The target was transcription elongation factor GreA from Paenisporosarcina.

Target sequence: MTIEKKQSITQFGLTNLQEELDYLKSIKRKEVVGRIKASRCFGLIENSEYETAREDQAFVESRIFAIETIIRNAVIIDPPKHDSKVVQIGSTVTIQEIPDGELETYTIVGSAEANPFEGRISNDSPIAQKVLGKQVGEEVNVKIPSGNITIQIVSIT

Starting binder: SRRRRREELRRLYIEQIRYYSKDIAKLRERLRNAKETVETDLPVLLYFGEAAQAQVLLEDFEARKANIESQIVRYSARIVEAREKLAELEQ

This is the structural model for those sequences.
């Protein structure tokens, strides 16, 4: 008997996924079907508009399936409610690469919510693995593709 | 009339060439944009250790590239065919 994997997600992350799912089902799916029906040319259905719409349809349906799977397997976790002196999942940390790096701020989340472009890094990421459990002022070494860096934890919120 | 029908066919083939030429230009721009997205996003995903997201990004790009290139080949061939038909009509 196969047990489905559970995915930890915050209530905020779950709400965001549900909003995306509603958008995909109620708006985007219909838009793409309309584009397929509206793509007219030469009596044969070979044009870039039709091919693009079909490709977008596949992406929309794949994304819907992925979100439904995440929601079905979601385990809700709460962010820390009290002042925390150590980095935990849900913490927002500001770090600085030593000696001359800029301050960078990240929120540590579960893998289903990770989006480094929006400042959310997975608890499995190299940076998160090294800073979890650490306090302000601690320095850690992190292995990244370009080599090793040393970062210092400047703040935790 | 034969002359009128010949002129209608000429217009049809000219329109086909213009249409597919515009489609090829759109496809090339779409490929360029997809390439720029990979070039921008891949280093970030690798830096943060998002190997699964990086793999998806690359696989999606390669599939999109292959589809675009296939369309360009097919539409280029249709342009050649239309030009041949035009040459036949001008004899």
């Amino acid at each position: 008997m196969t047990i489905e994997k559970k995915q930890s997600i915050t209530q905020f992350g779950l709400t965001n996924l549900q909003e995306e799912l509603d958008y995909l089902k109620s708006i985007k799916r219909k838009e793409v079907v309309g584009r397929i029906k509206a793509s007219r040319c030469f009596g044969l259905i070979e044009n870039s508009e039709y091919e693009t719409a079909r490709e977008d349809q596949a992406f929309v349906e794949s994304r819907i399936f992925a979100i439904e799977t995440i929601i079905r397997n979601a385990v809700i976790i709460d962010p820390p409610k009290h002042d925390s002196k150590v980095v935990q999942i849900g913490s927002t940390v500001t770090i600085q690469e030593i000696p001359d790096g800029e301050l960078e701020t990240y929120t540590i989340v579960g893998s289903a919510e990770a989006n480094p472009f929006e400042g959310r890094i997975s608890n499995d990421s190299p940076i998160a693995q090294k800073v979890l459990g650490k306090q302000v002022g601690e320095e850690v070494n992190v292995k990244i593709p370009s080599g090793n860096i040393t970062i210092q934890i400047v703040s935790i919120t | 009339s034969r002359r009128r029908r010949r002129e209608e066919l000429r217009r049809l083939y000219i329109e086909q060439i213009r249409y597919y030429s515009k489609d090829i230009a759109k496809l090339r721009e779409r490929l360029r944009n997809a390439k720029e997205t990979v070039e921008t996003d891949l280093p970030v995903l690798l830096y943060f250790g998002e190997a699964a997201q990086a793999q998806v990004l690359l696989e999606d790009f390669e599939a999109r590239k292959a589809n675009i290139e296939s369309q360009i080949v097919r539409y280029s061939a249709r342009i050649v065919e239309a030009r041949e038909k035009l040459a036949e009509l001008e004899q």

Nothing here was measured at the bench: the structures, and every effect on binding, are a model's predictions.

## Mutant 1: R78H

Arg78, in the binder's second helix, made a salt bridge with the target's Glu46. Changing it to histidine came out ahead in the prediction, and we kept it. His78 hydrogen-bonded to Glu46 and also lay against Ile45, while the first helix gained hydrogen bonds to the same target loop. The compact ring may have let that loop settle closer.

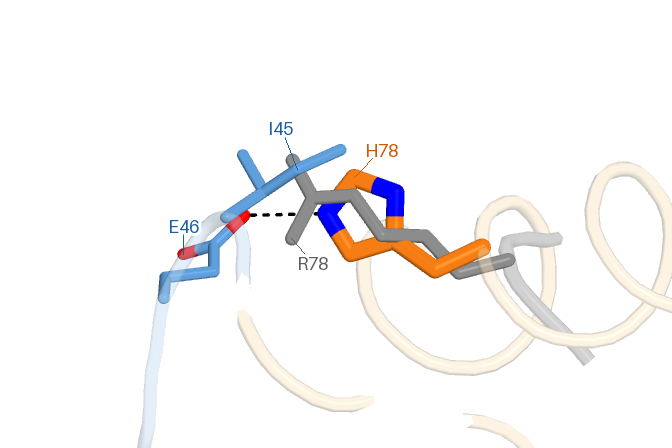
R78H beside the target's Ile45 and Glu46, with the old side chain gray, the new one orange and target residues blue. The close-ups each come from a single predicted structure, whose polar contacts are dashed; only those that persist from model to model count as bonds in the text.

## Mutant 2: D41Q and F48T

Both mutations fell in the first helix. Asp41 touched the target's Phe117, and Phe48 nestled among its Tyr106, Pro116, Ile121 and Ile127. This mutant fell far behind the best design so far and was dropped. The model could not place it reliably on the target. Small, polar threonine probably served that greasy patch poorly, though D41Q may have shared the blame.

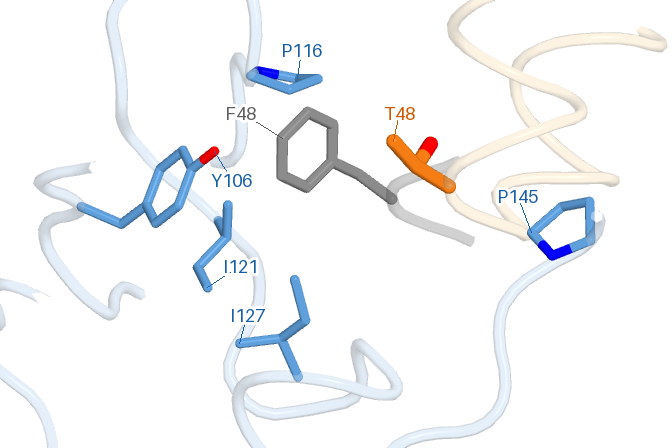
F48T, overlaid on the earlier design's pose, with the target's Tyr106, Pro116, Ile121, Ile127 and Pro145.

## Mutant 3: L46Y

Leu46, in the first helix, only grazed the target's Pro145. Tyrosine left the prediction about level, so leucine stayed. The ring also just brushed Pro145, suggesting that extra bulk had little to grip here.

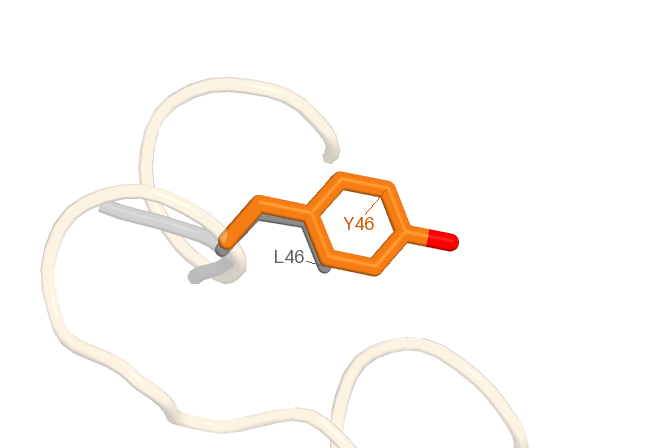
L46Y, with no target residue near enough to be drawn.

## Mutant 4: L45I and N67K

Leu45, in the first helix, rested on the target's Phe117, and Asn67, in the second, hydrogen-bonded to its Glu55. The pair was expected to hurt, and we set it aside. Ile45 still met Phe117, and Lys67 formed a salt bridge with Glu55. But the binder's Gln16 lost its hold on the target, and its Glu50 came near the target's like-charged Asp124. Those shifts may have outweighed the new bridge.

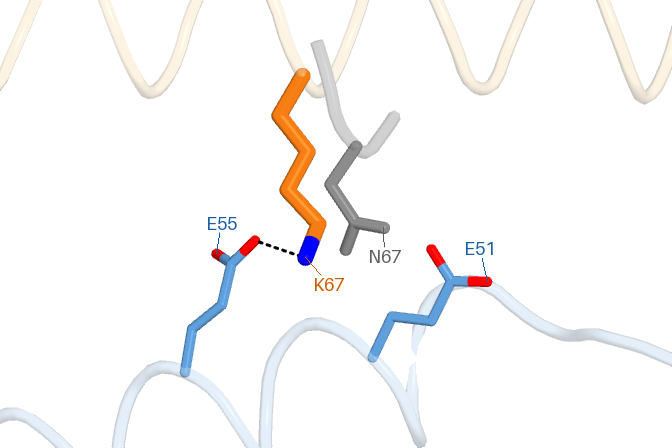
N67K with the target's Glu51 and Glu55.

## Mutant 5: D41F and Y75E

Asp41 leaned on the target's Phe117. Tyr75, in the second helix, lay along the target's Glu46, Asn47 and Ser48, hydrogen-bonding to the backbone there. The prediction put this mutant far behind, and it was discarded. No trustworthy pose emerged. Trading the ring for a negative charge near Glu46 and Glu51 was a plausible cause, but D41F was never tested separately.

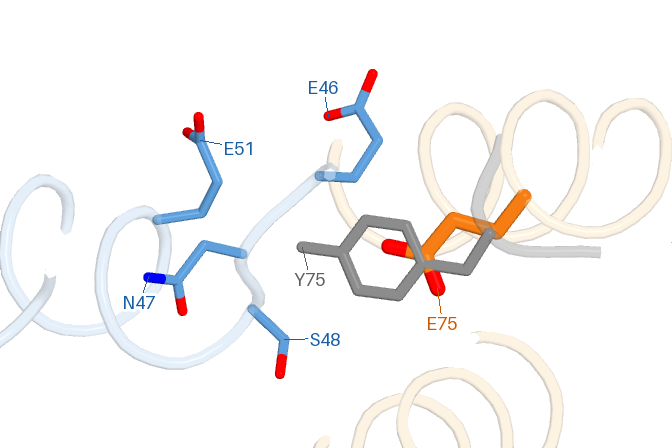
Y75E with the target's Glu46, Asn47, Ser48 and Glu51.

## Mutant 6: Y19H and D60N

Tyr19, in the first helix, touched the target's Leu44, while Asp60, in the second, had no lasting partner. This combination came out ahead in the prediction and became the best design so far. His19 hydrogen-bonded to the backbone of Glu46 and touched Asn47, although contacts with Leu44 were lost. Asn60 remained unpartnered. The hydrogen bond may have helped, as may shedding a negative charge near an acidic surface.

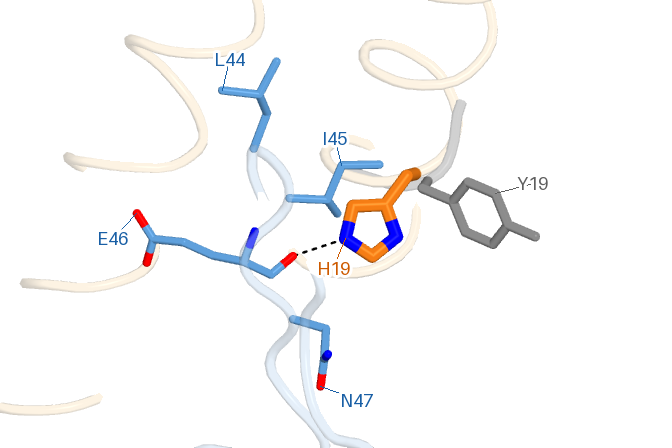
Y19H with the target's Leu44, Ile45, Glu46 and Asn47.

## Mutant 7: F48L

Phe48 sat in the target's patch of Tyr106, Pro116, Ile121 and Ile127. Leucine was expected to hurt binding, so phenylalanine remained. Leu48 held on to Tyr106 and Pro116 but lost both isoleucines. Because this mutation came alone, it offered good evidence that being hydrophobic was insufficient: the side chain apparently needed reach as well.

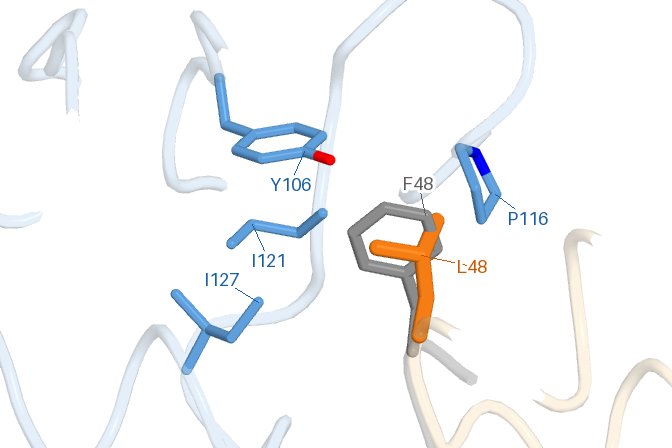
F48L with the target's Tyr106, Pro116, Ile121 and Ile127.

## Mutant 8: D23K and H78K

Asp23, in the first helix, hydrogen-bonded to both the side chain and backbone of the target's Ser48, and His78 to its Glu46. The lysines came out behind in the prediction and were not kept. Lys23 retained only the side-chain bond, Lys78 found no stable partner, and the binder's His19 and Tyr20 lost their bonds to the Glu46 backbone. Positive charge seemed a poor substitute for well-placed hydrogen bonds.

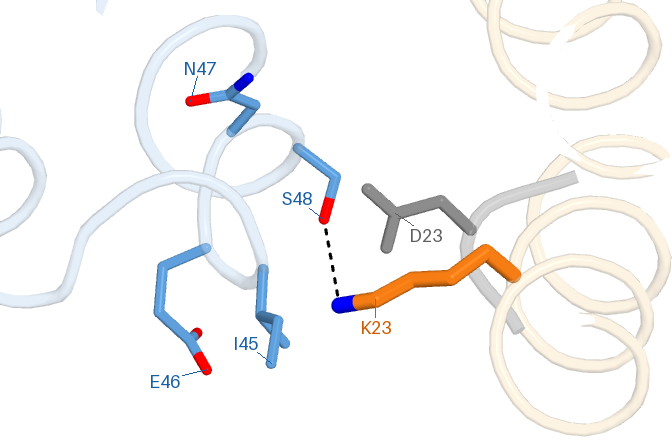
D23K with the target's Ile45, Glu46, Asn47 and Ser48.

## Mutant 9: L27M

Leu27, in the first helix, pressed against the target's Ser48. Methionine made no real difference to the prediction, and we stayed with leucine. Met27 hardly reached Ser48, so this small contact probably contributed little.

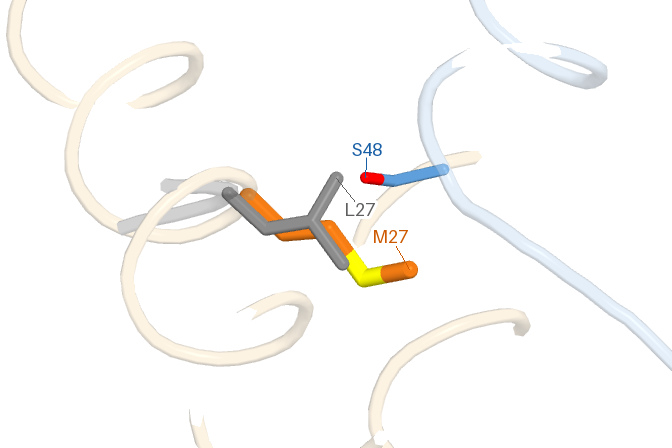
L27M with the target's Ser48.

## Mutant 10: D23Q and Q71M

Asp23 was hydrogen-bonded to the target's Ser48, and Gln71, in the second helix, lay against its Glu51. The predicted result was a draw, and neither mutation was carried on. Gln23 preserved the Ser48 bonds and touched Asn47, which the binder's His19 released. Met71 touched Ser48 and Glu51. Position 23 seemed to need a hydrogen-bond acceptor more than a charge.

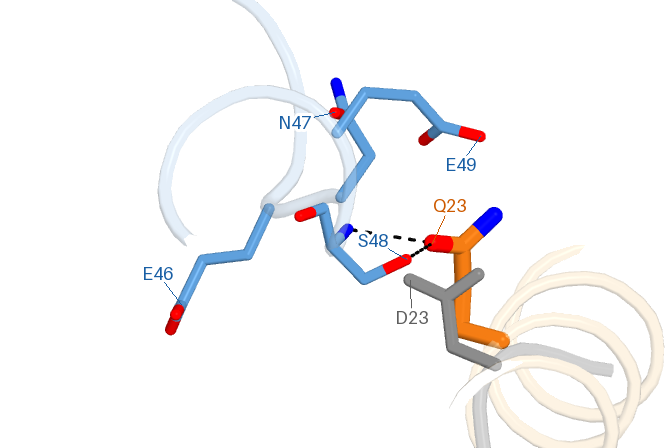
D23Q with the target's Glu46, Asn47, Ser48 and Glu49.

## Mutant 11: S21T and E50T

Ser21, in the first helix, made no regular contact with the target. Glu50, in the loop between the helices, touched the target's Pro116. Together the threonines were expected to help, and both were adopted. Thr21 still had no partner, but Thr50 met Ser111. The binder's Tyr47 gained contact with Pro126 and Pro145, plus a backbone hydrogen bond with Ile127. Removing an acid near the target's Asp124 may have let this end seat better, though E50T was not isolated.

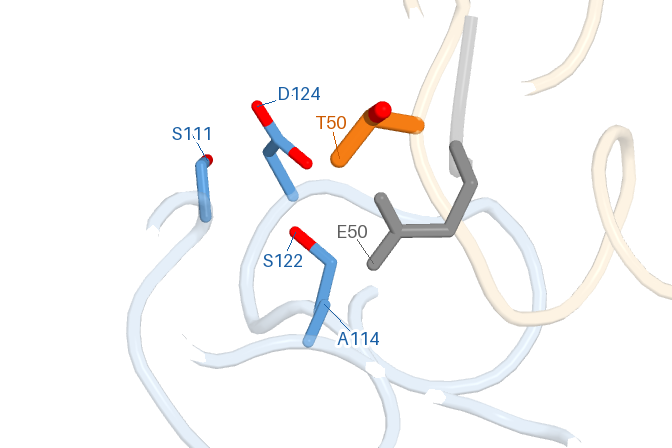
E50T, with the old binder overlaid on the new pose, near the target's Ser111, Ala114, Ser122 and Asp124.

## Mutant 12: D23E and N60R

Asp23 still held the target's Ser48, and Asn60 by now touched its Phe59. This mutant ran about even in the prediction and was left behind. Glu23 kept the Ser48 bonds and, like glutamine, picked up Asn47 as His19 lost it. Arg60 stayed on Phe59 and bridged to Asp56. Exposed salt bridges often yield little, since water competes for both partners.

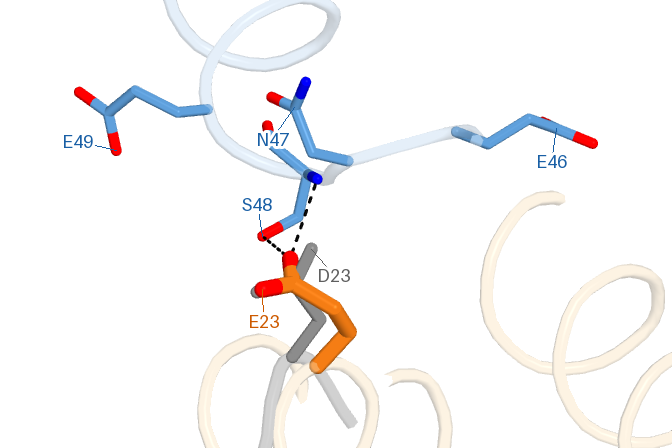
D23E with the target's Glu46, Asn47, Ser48 and Glu49.

## Mutant 13: K26N and L27Y

In the first helix, Lys26 formed a salt bridge with the target's Glu49, and Leu27 touched its Ser48. The prediction placed the mutant behind, so both original residues stayed. Asn26 gave up the bridge, while Tyr27 reached Ser48 and Thr52. The binder's Arg30 also ended up near the target's Arg35. The lost attraction, that repulsion or crowding by the ring could each have mattered.

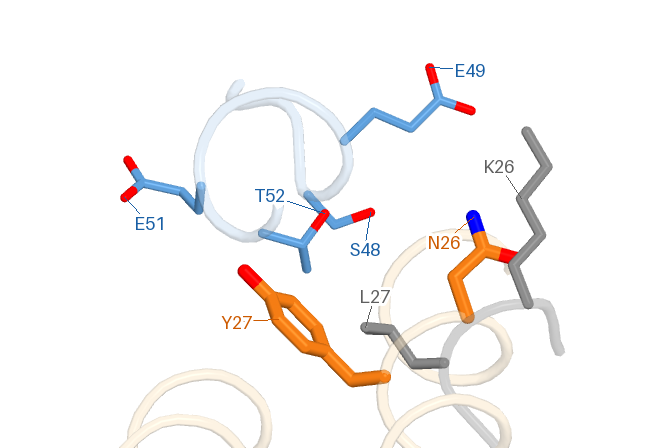
L27Y and K26N with the target's Ser48, Glu49, Glu51 and Thr52.

## Mutant 14: F48M and R74E

Phe48 occupied the target's hydrophobic patch, and Arg74, in the second helix, bridged to its Glu46 and Glu51. These mutations were expected to hurt and were rejected. Met48 kept phenylalanine's contacts, but Glu74 lost the bridges and sat near the like-charged Glu46. The charge reversal looked the likelier cause, although that did not prove methionine harmless.

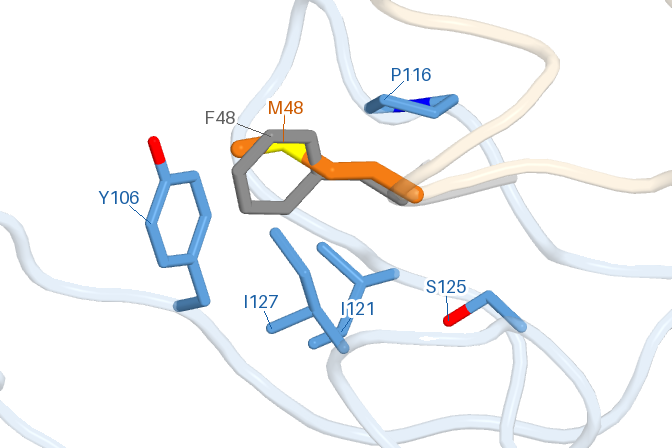
F48M with the target's Tyr106, Pro116, Ile121, Ser125 and Ile127.

## Mutant 15: A63I

Ala63, in the second helix, touched the target's Phe59. With isoleucine, the design came out ahead in the prediction, and we carried it forward. Ile63 had the same partner, so the likely benefit was fuller coverage of the aromatic ring by a larger hydrophobic side chain.

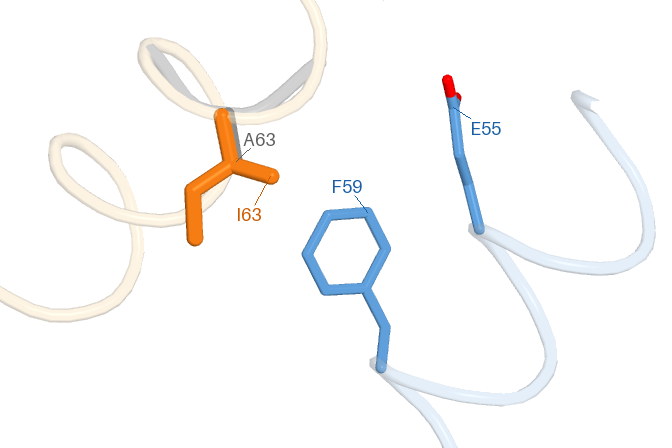
A63I with the target's Glu55 and Phe59.

## Mutant 16: A34K and Q71M

Ala34, in the first helix, had no consistent target contact, and Gln71 rested on the target's Glu51. The pair was expected to help, and we kept both. Lys34 found no partner, while Met71 spanned Glu51 and Thr52. The binder's Arg30 exchanged its hydrogen bond to Thr52 for salt bridges with Glu55 and Asp56, and its Arg74 bridged to Glu51. Q71M had brought no gain alongside D23Q, so the benefit may have depended on its surroundings or on Lys34.

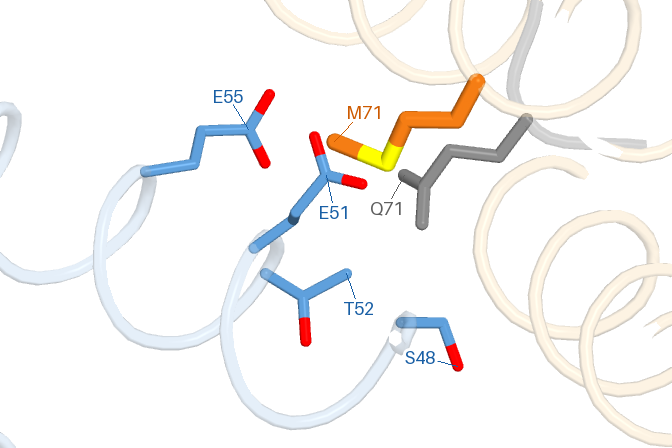
Q71M with the target's Ser48, Glu51, Thr52 and Glu55.

## What the predictions favored

That mutant was the best overall, far ahead of the start in the prediction and with a confidently modelled interface. It carried Y19H, S21T, A34K, E50T, D60N, A63I, Q71M and R78H.

Final binder: SRRRRREELRRLYIEQIRHYTKDIAKLRERLRNKKETVETDLPVLLYFGTAAQAQVLLENFEIRKANIESMIVRYSAHIVEAREKLAELEQ

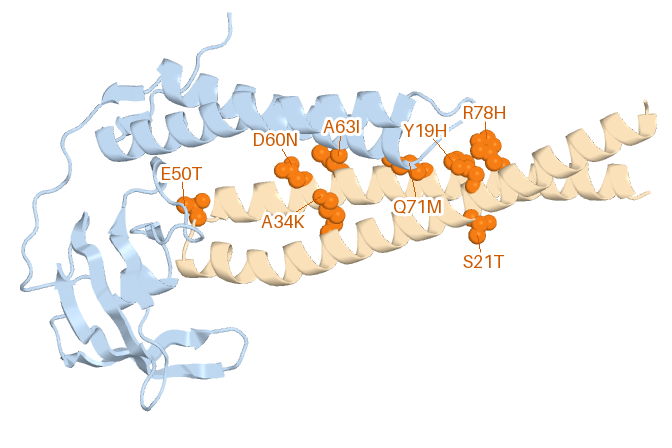
The final complex, with the target pale blue, the binder pale orange and side chains that differ from the start as orange spheres.

The predictions favored a binder that held two regions of GreA. At the hydrophobic one, the binder's Phe48 reached across Tyr106, Pro116, Ile121 and Ile127. Its Val44 and Leu45 covered Pro116 and Phe117, its Tyr47 lay on Pro126 and Pro145, and a small neutral residue at position 50 accompanied a gain.

At the acidic region, from the target's Glu46 to Asp56, the model preferred hydrogen bonds to the loop from the binder's His19, Tyr75 and His78, and an acceptor at position 23 for the target's Ser48. Around these, the binder's Lys26, Arg30, Arg64 and Arg74 paired with the target's acids, while its Ile63 covered Phe59 and its Met71 lay over Glu51 and Thr52.

The predictions argued against shortening position 48 and, less directly because the mutations came in pairs, against acids at 74 or 75, losing Lys26, or lysines at 23 and 78. Extra salt bridges from positions 60 and 67 brought no predicted gain in the pairs tested, so charge seemed most useful where it left the existing fit intact.